Scientist: The target is a pyridoxamine 5'-phosphate oxidase family protein from Listeria, or possibly one domain of it.

Target sequence: MTFFLNLLEKAQVIYLSTSKNNKVSVRPVSPINHNFTIFIRTSELSAKVDQIKNNPHVAGVCDDFQFEGTAKIIGKVDSTENRMLKKEYKTKYPDAFSTEDRFLTDEDIFIEIDISLLKVWKPDAEGKLEFIEVQF

Starting minibinder: MNRELIMTITYRKGGKKYKIEVYLLLDAPDDDEPRYLAILYDYDTGEELEVAEGNEEKIVDFLDEVI

Here is the predicted structure of the unmutated complex.
Amino acid sequence: MTFFLNLLEKAQVIYLSTSKNNKVSVRPVSPINHNFTIFIRTSELSAKVDQIKNNPHVAGVCDDFQFEGTAKIIGKVDSTENRMLKKEYKTKYPDAFSTEDRFLTDEDIFIEIDISLLKVWKPDAEGKLEFIEVQF
Amino acid sequence: MNRELIMTITYRKGGKKYKIEVYLLLDAPDDDEPRYLAILYDYDTGEELEVAEGNEEKIVDFLDEVI
């Protein structure tokens, strides 16, 4: 439990895969998490948002883990409902939403991803990679 | 006992394959502190190897110990 949560909490970049009409796209995203729920900030006008509206099933990978889950648009970063989430996001990414934020738009939203399957690659005592599979 | 499976963990250790099932116990009288049950199995034989029951901290400690 603690080991898996530490991997999620330390992840600075996840490569998130989304799809629509048999077209798969992938890009880097900057995540935060509440336990096994991931939140990302993105532009509402982005291709990933368009794809997620059509197909909520997503997958992603980071150095030490991969996951599958279901994505949901939870509204604008500046909404009242997302005020605390925005503050948590800034704790992990201090330059987010500042004058130095090169990704900031007026159309920023949060996406919530509920993980259904988590796979973690862990070396054994001999350095061979074994995986641990967690299904929710 | 009334329980809900909330997580299944499959892993290898020392050349053997294991499965852990983690349950939320639904009949616990303490609404402020959920109780859980974790059961470790030998994956291939289905033999129950270890069991832990308690709050979230106890289950986390158990998982960290056996995995």

Colleague: The structures and binding effects here all come from model predictions, and none is an experimental measurement.

Scientist: What do R12Q and L63F do together? The binder's Arg12, on its first strand, rests against target Glu130, and its helical Leu63 against target Met1.

Colleague: They are predicted to weaken binding. Gln12 only grazes target Glu130 and Phe131, Phe63 still meets Met1, and binder Ile67 loses target Ile132. Removing a positive charge beside a glutamate could matter, as could the bulkier ring, but the two effects aren't separated.

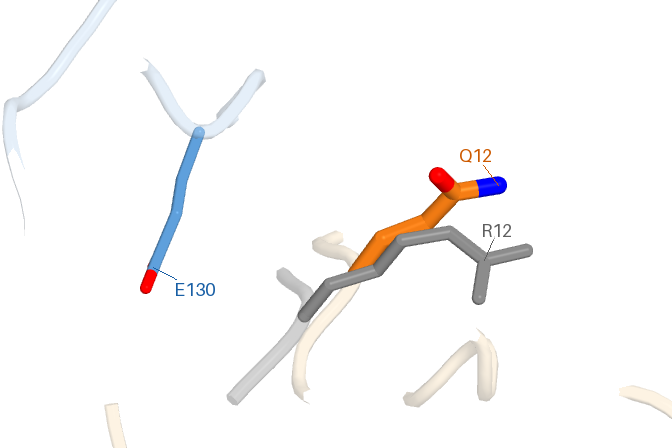
R12Q near target Glu130, with the old side chain gray, the new one orange and target residues blue. In every panel, a dashed line is a polar contact in that particular model; only those that persist from model to model count as bonds in the text.

Scientist: And E56L? Glu56 sits in the binder's helix with no steady target contact.

Colleague: Predicted binding is weaker. Leu56 finds no lasting partner either. Binder Asp64 gains a hydrogen bond to the backbone of target Thr2, while binder Ile67 loses target Ile132, so the cost may be indirect.

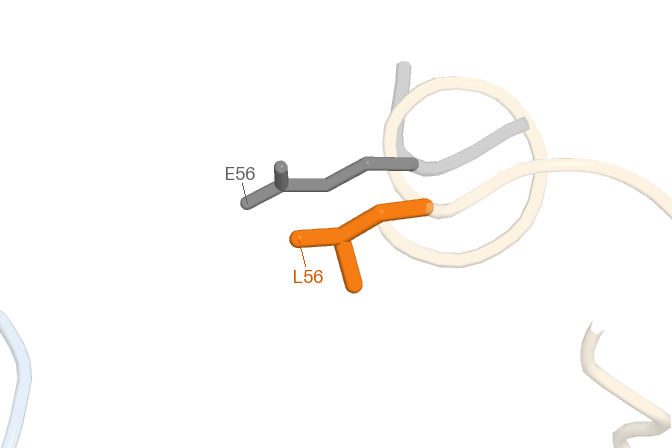
E56L, with no target residue near enough to draw.

Scientist: What about M7A with V60A? Binder Met7, on the first strand, lies against target Met1, Val134 and Phe136, and Val60 in the helix also touches Met1.

Colleague: That pair is predicted to be deleterious. Ala7 keeps only Phe136, and Ala60 just brushes target Thr2. Shortening both side chains probably leaves a hydrophobic patch poorly covered.

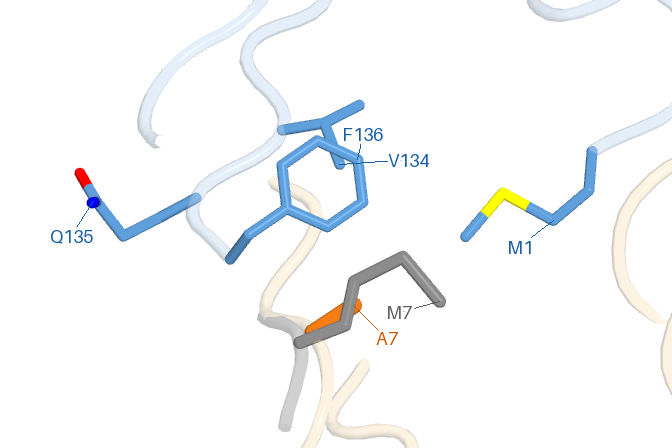
M7A with target Met1, Val134, Gln135 and Phe136.

Scientist: How do I6L and T8A fare? Binder Ile6 skims target Gln135 and Phe136, while Thr8 forms a backbone hydrogen bond with Gln135.

Colleague: They are predicted to be neutral, so the starting design remains the incumbent. Leu6 makes the same light contacts and Ala8 keeps the bond. Pairing between strands uses main-chain atoms, which likely explains the tolerance.

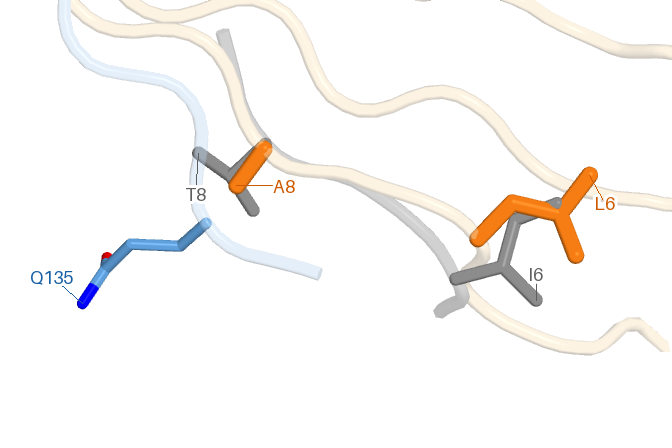
T8A and I6L, with target Gln135.

Scientist: What happens with Y11N and I67A? The binder's strand residue Tyr11 and its terminal Ile67 both lean on target Ile132.

Colleague: Predicted binding is far weaker, and the binder can't be placed with confidence. New contacts therefore can't be read, but stripping both large side chains from Ile132 plausibly removes a hydrophobic anchor.

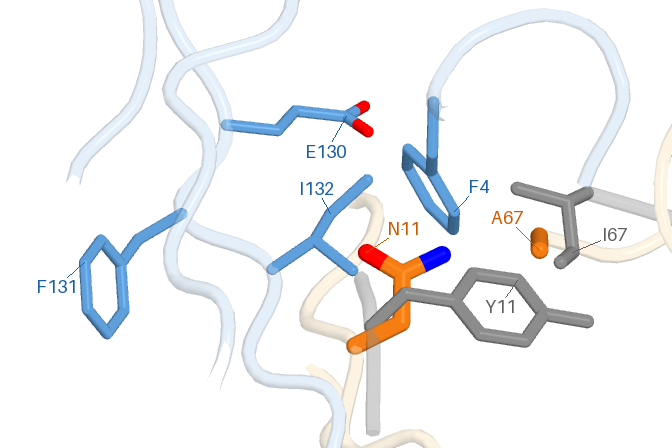
Y11N and I67A, with target Phe4, Glu130, Phe131 and Ile132.

Scientist: And L63A with D64E, in the binder's helix? Leu63 touches target Met1, and Asp64 hydrogen-bonds to target Thr2.

Colleague: This variant is predicted to weaken binding. Neither new residue holds a steady contact. Alanine is probably too short to reach Met1, and glutamate's extra carbon may misplace the carboxylate.

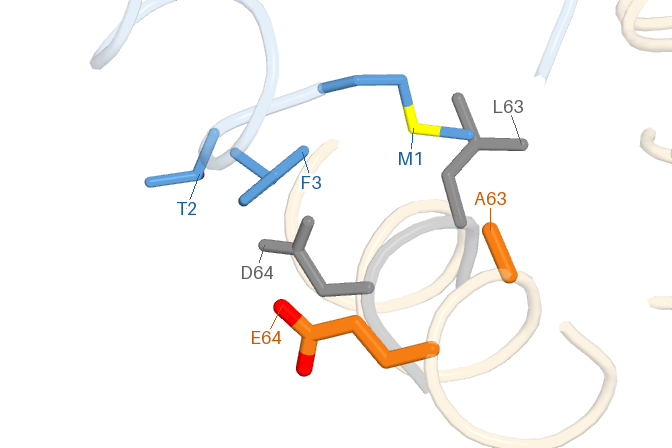
D64E and L63A, with target Met1, Thr2 and Phe3.

Scientist: Suppose I6L comes with M7H. Binder Ile6 has only its glancing contacts, while Met7 nestles among target Met1, Val134 and Phe136.

Colleague: The pair is predicted to be strongly deleterious. Both positions lose contact and the strand slips by two residues: binder Thr10 now pairs with target Gln135, and binder Arg12 with target Glu133. Since I6L was tolerated earlier, I suspect the polar histidine suits that greasy patch badly.

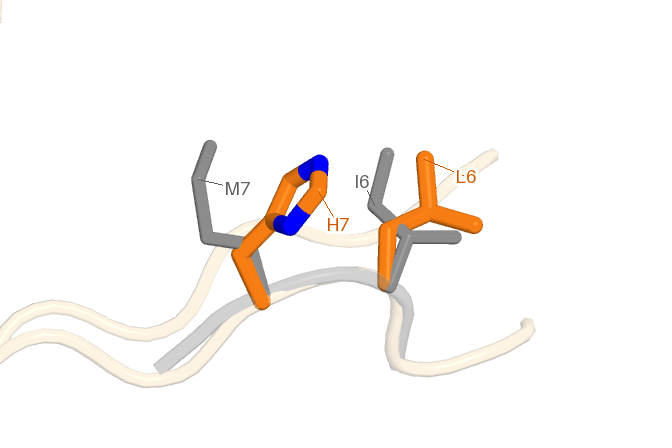
M7H and I6L, with the old binder overlaid on the new pose and no target residue near enough to draw.

Scientist: What about M7Y with T10Y? Binder Met7 has those same hydrophobic partners, and Thr10 pairs through its backbone with target Glu133.

Colleague: Predicted binding weakens. Tyr7 keeps methionine's partners, and Tyr10 keeps the backbone bond while adding contact with target Glu133 and Gln135. However, binder Val60 loses target Met1. The rings may disturb the fit despite the added contact.

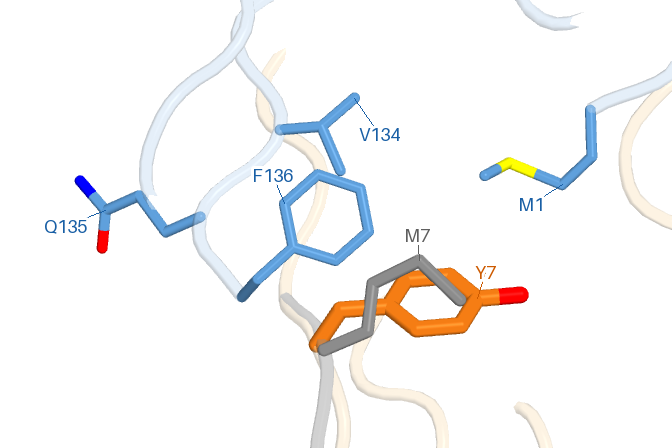
M7Y with target Met1, Val134, Gln135 and Phe136.

Scientist: What does V60D do alone? Val60 is a hydrophobic contact between the binder's helix and target Met1.

Colleague: It is predicted to strengthen binding, and this variant becomes the incumbent. Asp60 hydrogen-bonds to the backbone of target Met1 and Thr2, and also bonds to and rests against Thr2 itself. Binder Tyr36 and Glu56 now reach Met1, and binder Met7 gains target Phe36. The carboxylate probably secures exposed backbone NH groups at the start of the target chain, which valine cannot do.

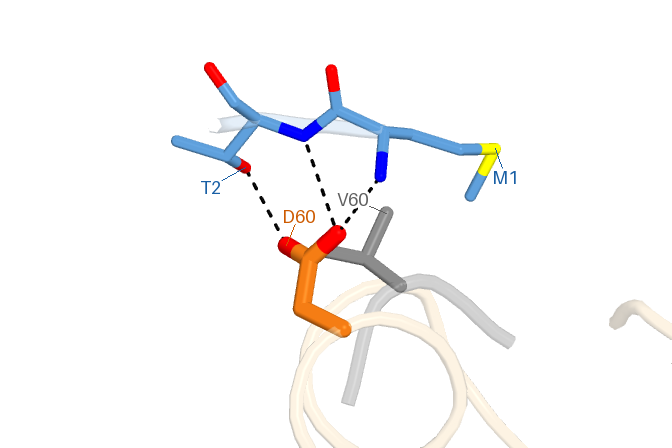
V60D with target Met1 and Thr2.

Scientist: With Asp60 in place, how does R12V fare? Binder Arg12 lies against target Glu130.

Colleague: Predicted binding is essentially unchanged, so Arg12 stays. Val12 hardly reaches target Glu130 and Phe131, and binder Ile67 loses a backbone hydrogen bond to target Lys122. The positive charge appears dispensable here, which casts doubt on R12Q as the cause of the earlier loss.

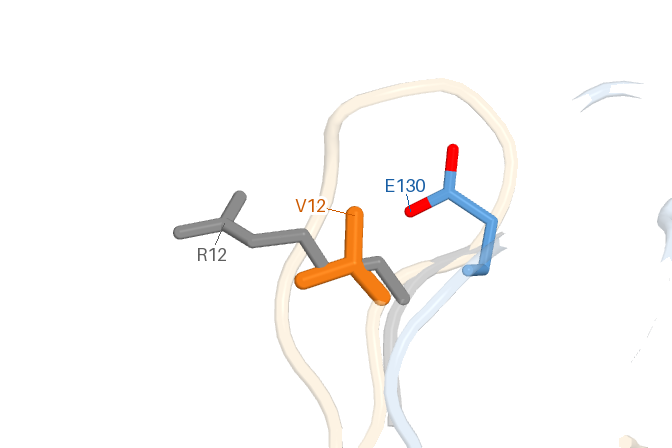
R12V near target Glu130.

Scientist: And I59M? In the incumbent, the binder's helical Ile59 touches target Met1.

Colleague: That is predicted to be neutral and isn't kept. Met59 touches Met1 too, so one hydrophobic side chain seems to stand in for the other.

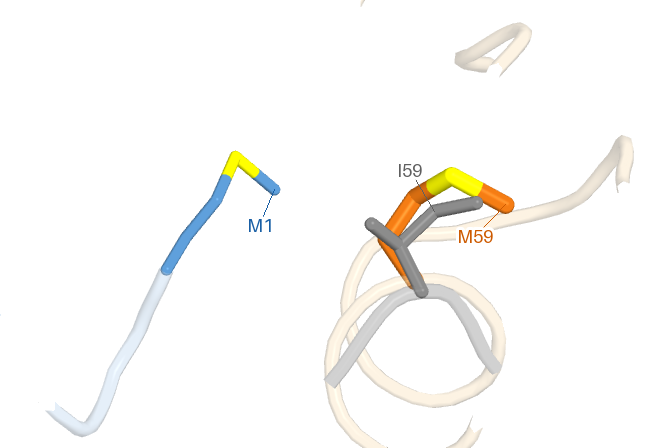
I59M beside target Met1.

Scientist: What about N55K with E56L? Binder Asn55, in a loop, has no steady target contact, and Glu56 now rests on target Met1.

Colleague: Predicted binding is stronger, and both changes join Asp60 in the incumbent. Lys55 makes no lasting contact, Leu56 lies against Met1, and binder Ile59 loses its contact there. Leucine may suit methionine better than glutamate does, now that this position reaches it. But E56L alone was unfavorable before Asp60, and N55K is never separated out, so neither can take the credit.

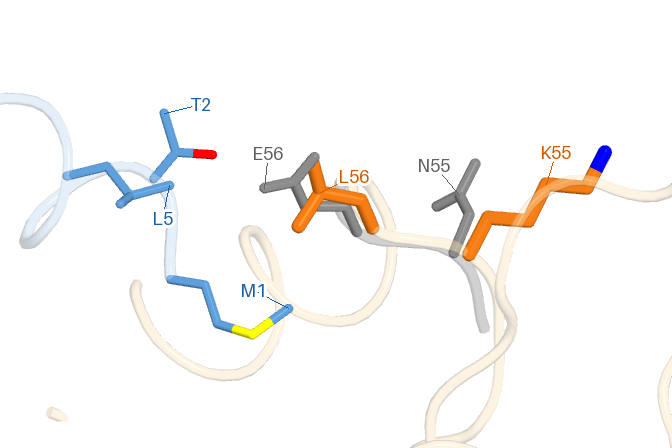
E56L and N55K, with target Met1, Thr2 and Leu5.

Scientist: How about T10I with D60E? Binder Thr10 pairs with the backbone of target Glu133, and Asp60 bonds to target Met1 and Thr2.

Colleague: Together they are predicted to weaken binding. Ile10 keeps the pairing. Glu60 touches Met1 and still bonds to Thr2, but the bonds to their backbone disappear. Binder Ile9 also loses target Phe4, and binder Tyr36 loses Met1. Glutamate may be too long for aspartate's geometry, though T10I could contribute.

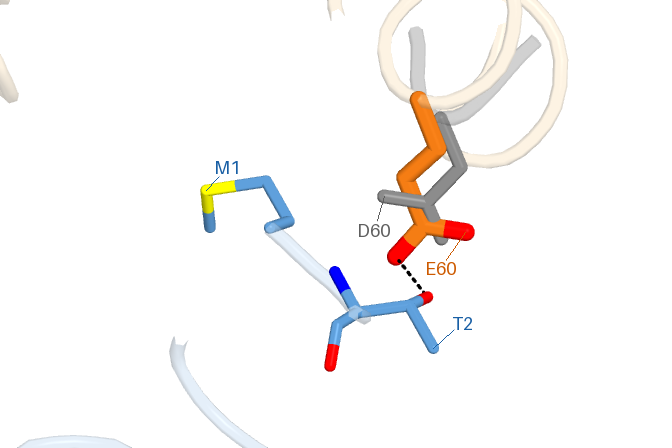
D60E with target Met1 and Thr2.

Scientist: And R12K? In this incumbent, binder Arg12 both touches target Glu130 and forms a salt bridge with it.

Colleague: Predicted binding is about the same, and arginine is retained. Lys12 loses the bridge and only skims Glu130. As with valine, that suggests this interaction contributes little.

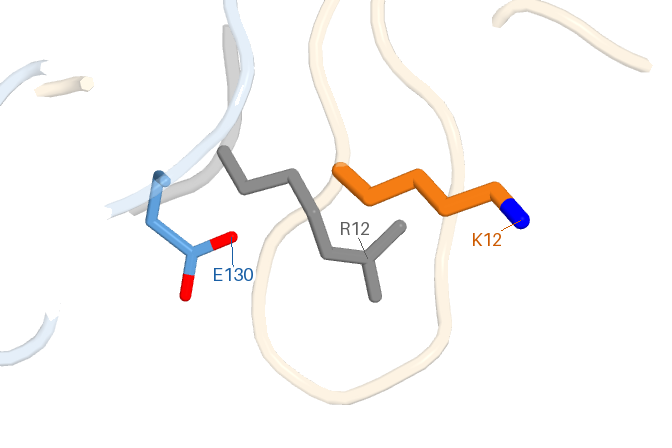
R12K near target Glu130.

Scientist: What do Y36K and D60V do? Tyr36, on the binder's third strand, touches target Met1, and Asp60 holds the backbone of Met1 and target Thr2.

Colleague: They are predicted to weaken binding greatly. Lys36 has no steady contact, and Val60 touches Met1 without hydrogen bonds. Binder Asp64 picks up a bond to Met1's backbone, but binder Met7, Ile9 and Leu56 lose target Phe36, Phe4 and Met1, respectively. Undoing V60D probably explains part of the drop, and losing the aromatic ring may add to it.

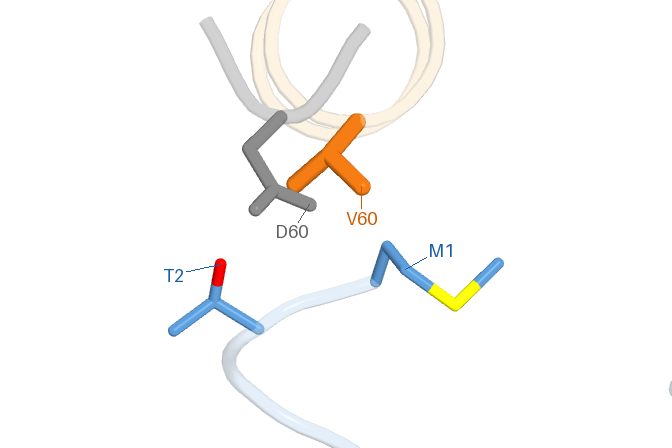
D60V with target Met1 and Thr2.

Scientist: What about I6N with T8V? Binder Ile6 grazes target Met1, Gln135 and Phe136, and Thr8 pairs with Gln135's backbone.

Colleague: The variant is predicted to be neutral, so the incumbent stands. Asn6 keeps the faint contacts, Val8 keeps the bond, and binder Ile59 regains Met1. Again, these two side chains seem to matter little.

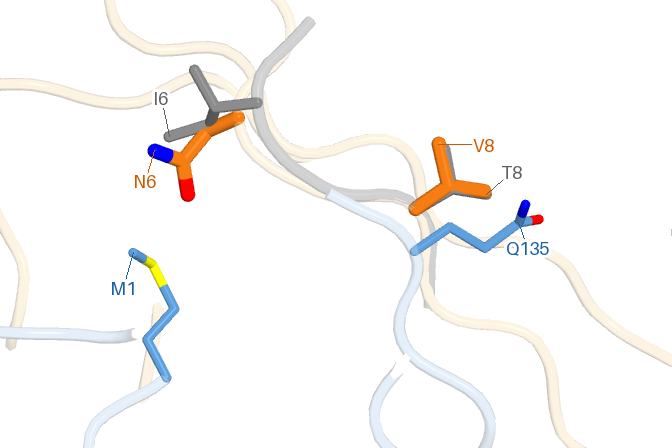
T8V and I6N, with target Met1 and Gln135.

Scientist: Which design comes out best overall?

Colleague: The one carrying N55K, E56L and V60D. Its predicted binding is far stronger than the starting design's, and its interface is modelled with confidence.

Final sequence: MNRELIMTITYRKGGKKYKIEVYLLLDAPDDDEPRYLAILYDYDTGEELEVAEGKLEKIDDFLDEVI

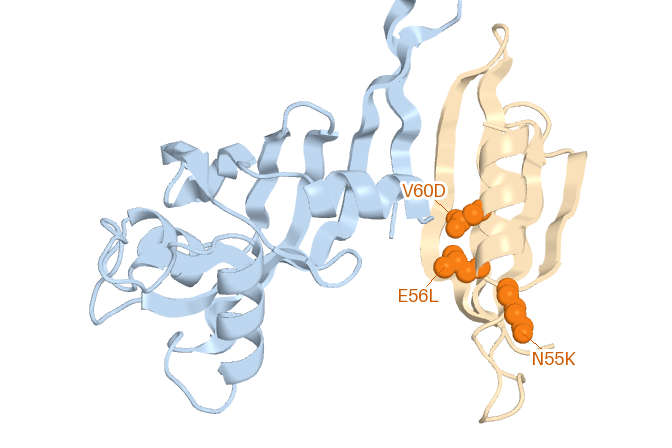
The whole final complex, with the target pale blue, the binder pale orange and side chains that differ from the start as orange spheres.

Scientist: So what does this target want from a binder?

Colleague: The predictions favor a strand paired with the target's C-terminal strand, through backbone bonds from binder positions 8 and 10 to target Gln135 and Glu133. Hydrophobic side chains flank those bonds: binder Met7 against target Met1, Phe36, Val134 and Phe136, binder Ile9 against target Phe4 and Val134, and binder Tyr11 and Ile67 against target Ile132.

At the target's N-terminus, they favor a short carboxylate, binder Asp60, bonding to Met1 and Thr2, while binder Tyr36, Leu56 and Leu63 surround the methionine. Binder positions 6, 8, 12 and 59 look tolerant of the changes seen.

The predictions disfavor variants that shrink the hydrophobic anchors or make them polar, put a ring at binder position 7 or 63, or replace Asp60 with glutamate or valine. Those warnings come mostly from paired changes, so the clearest single preference is aspartate over valine at position 60.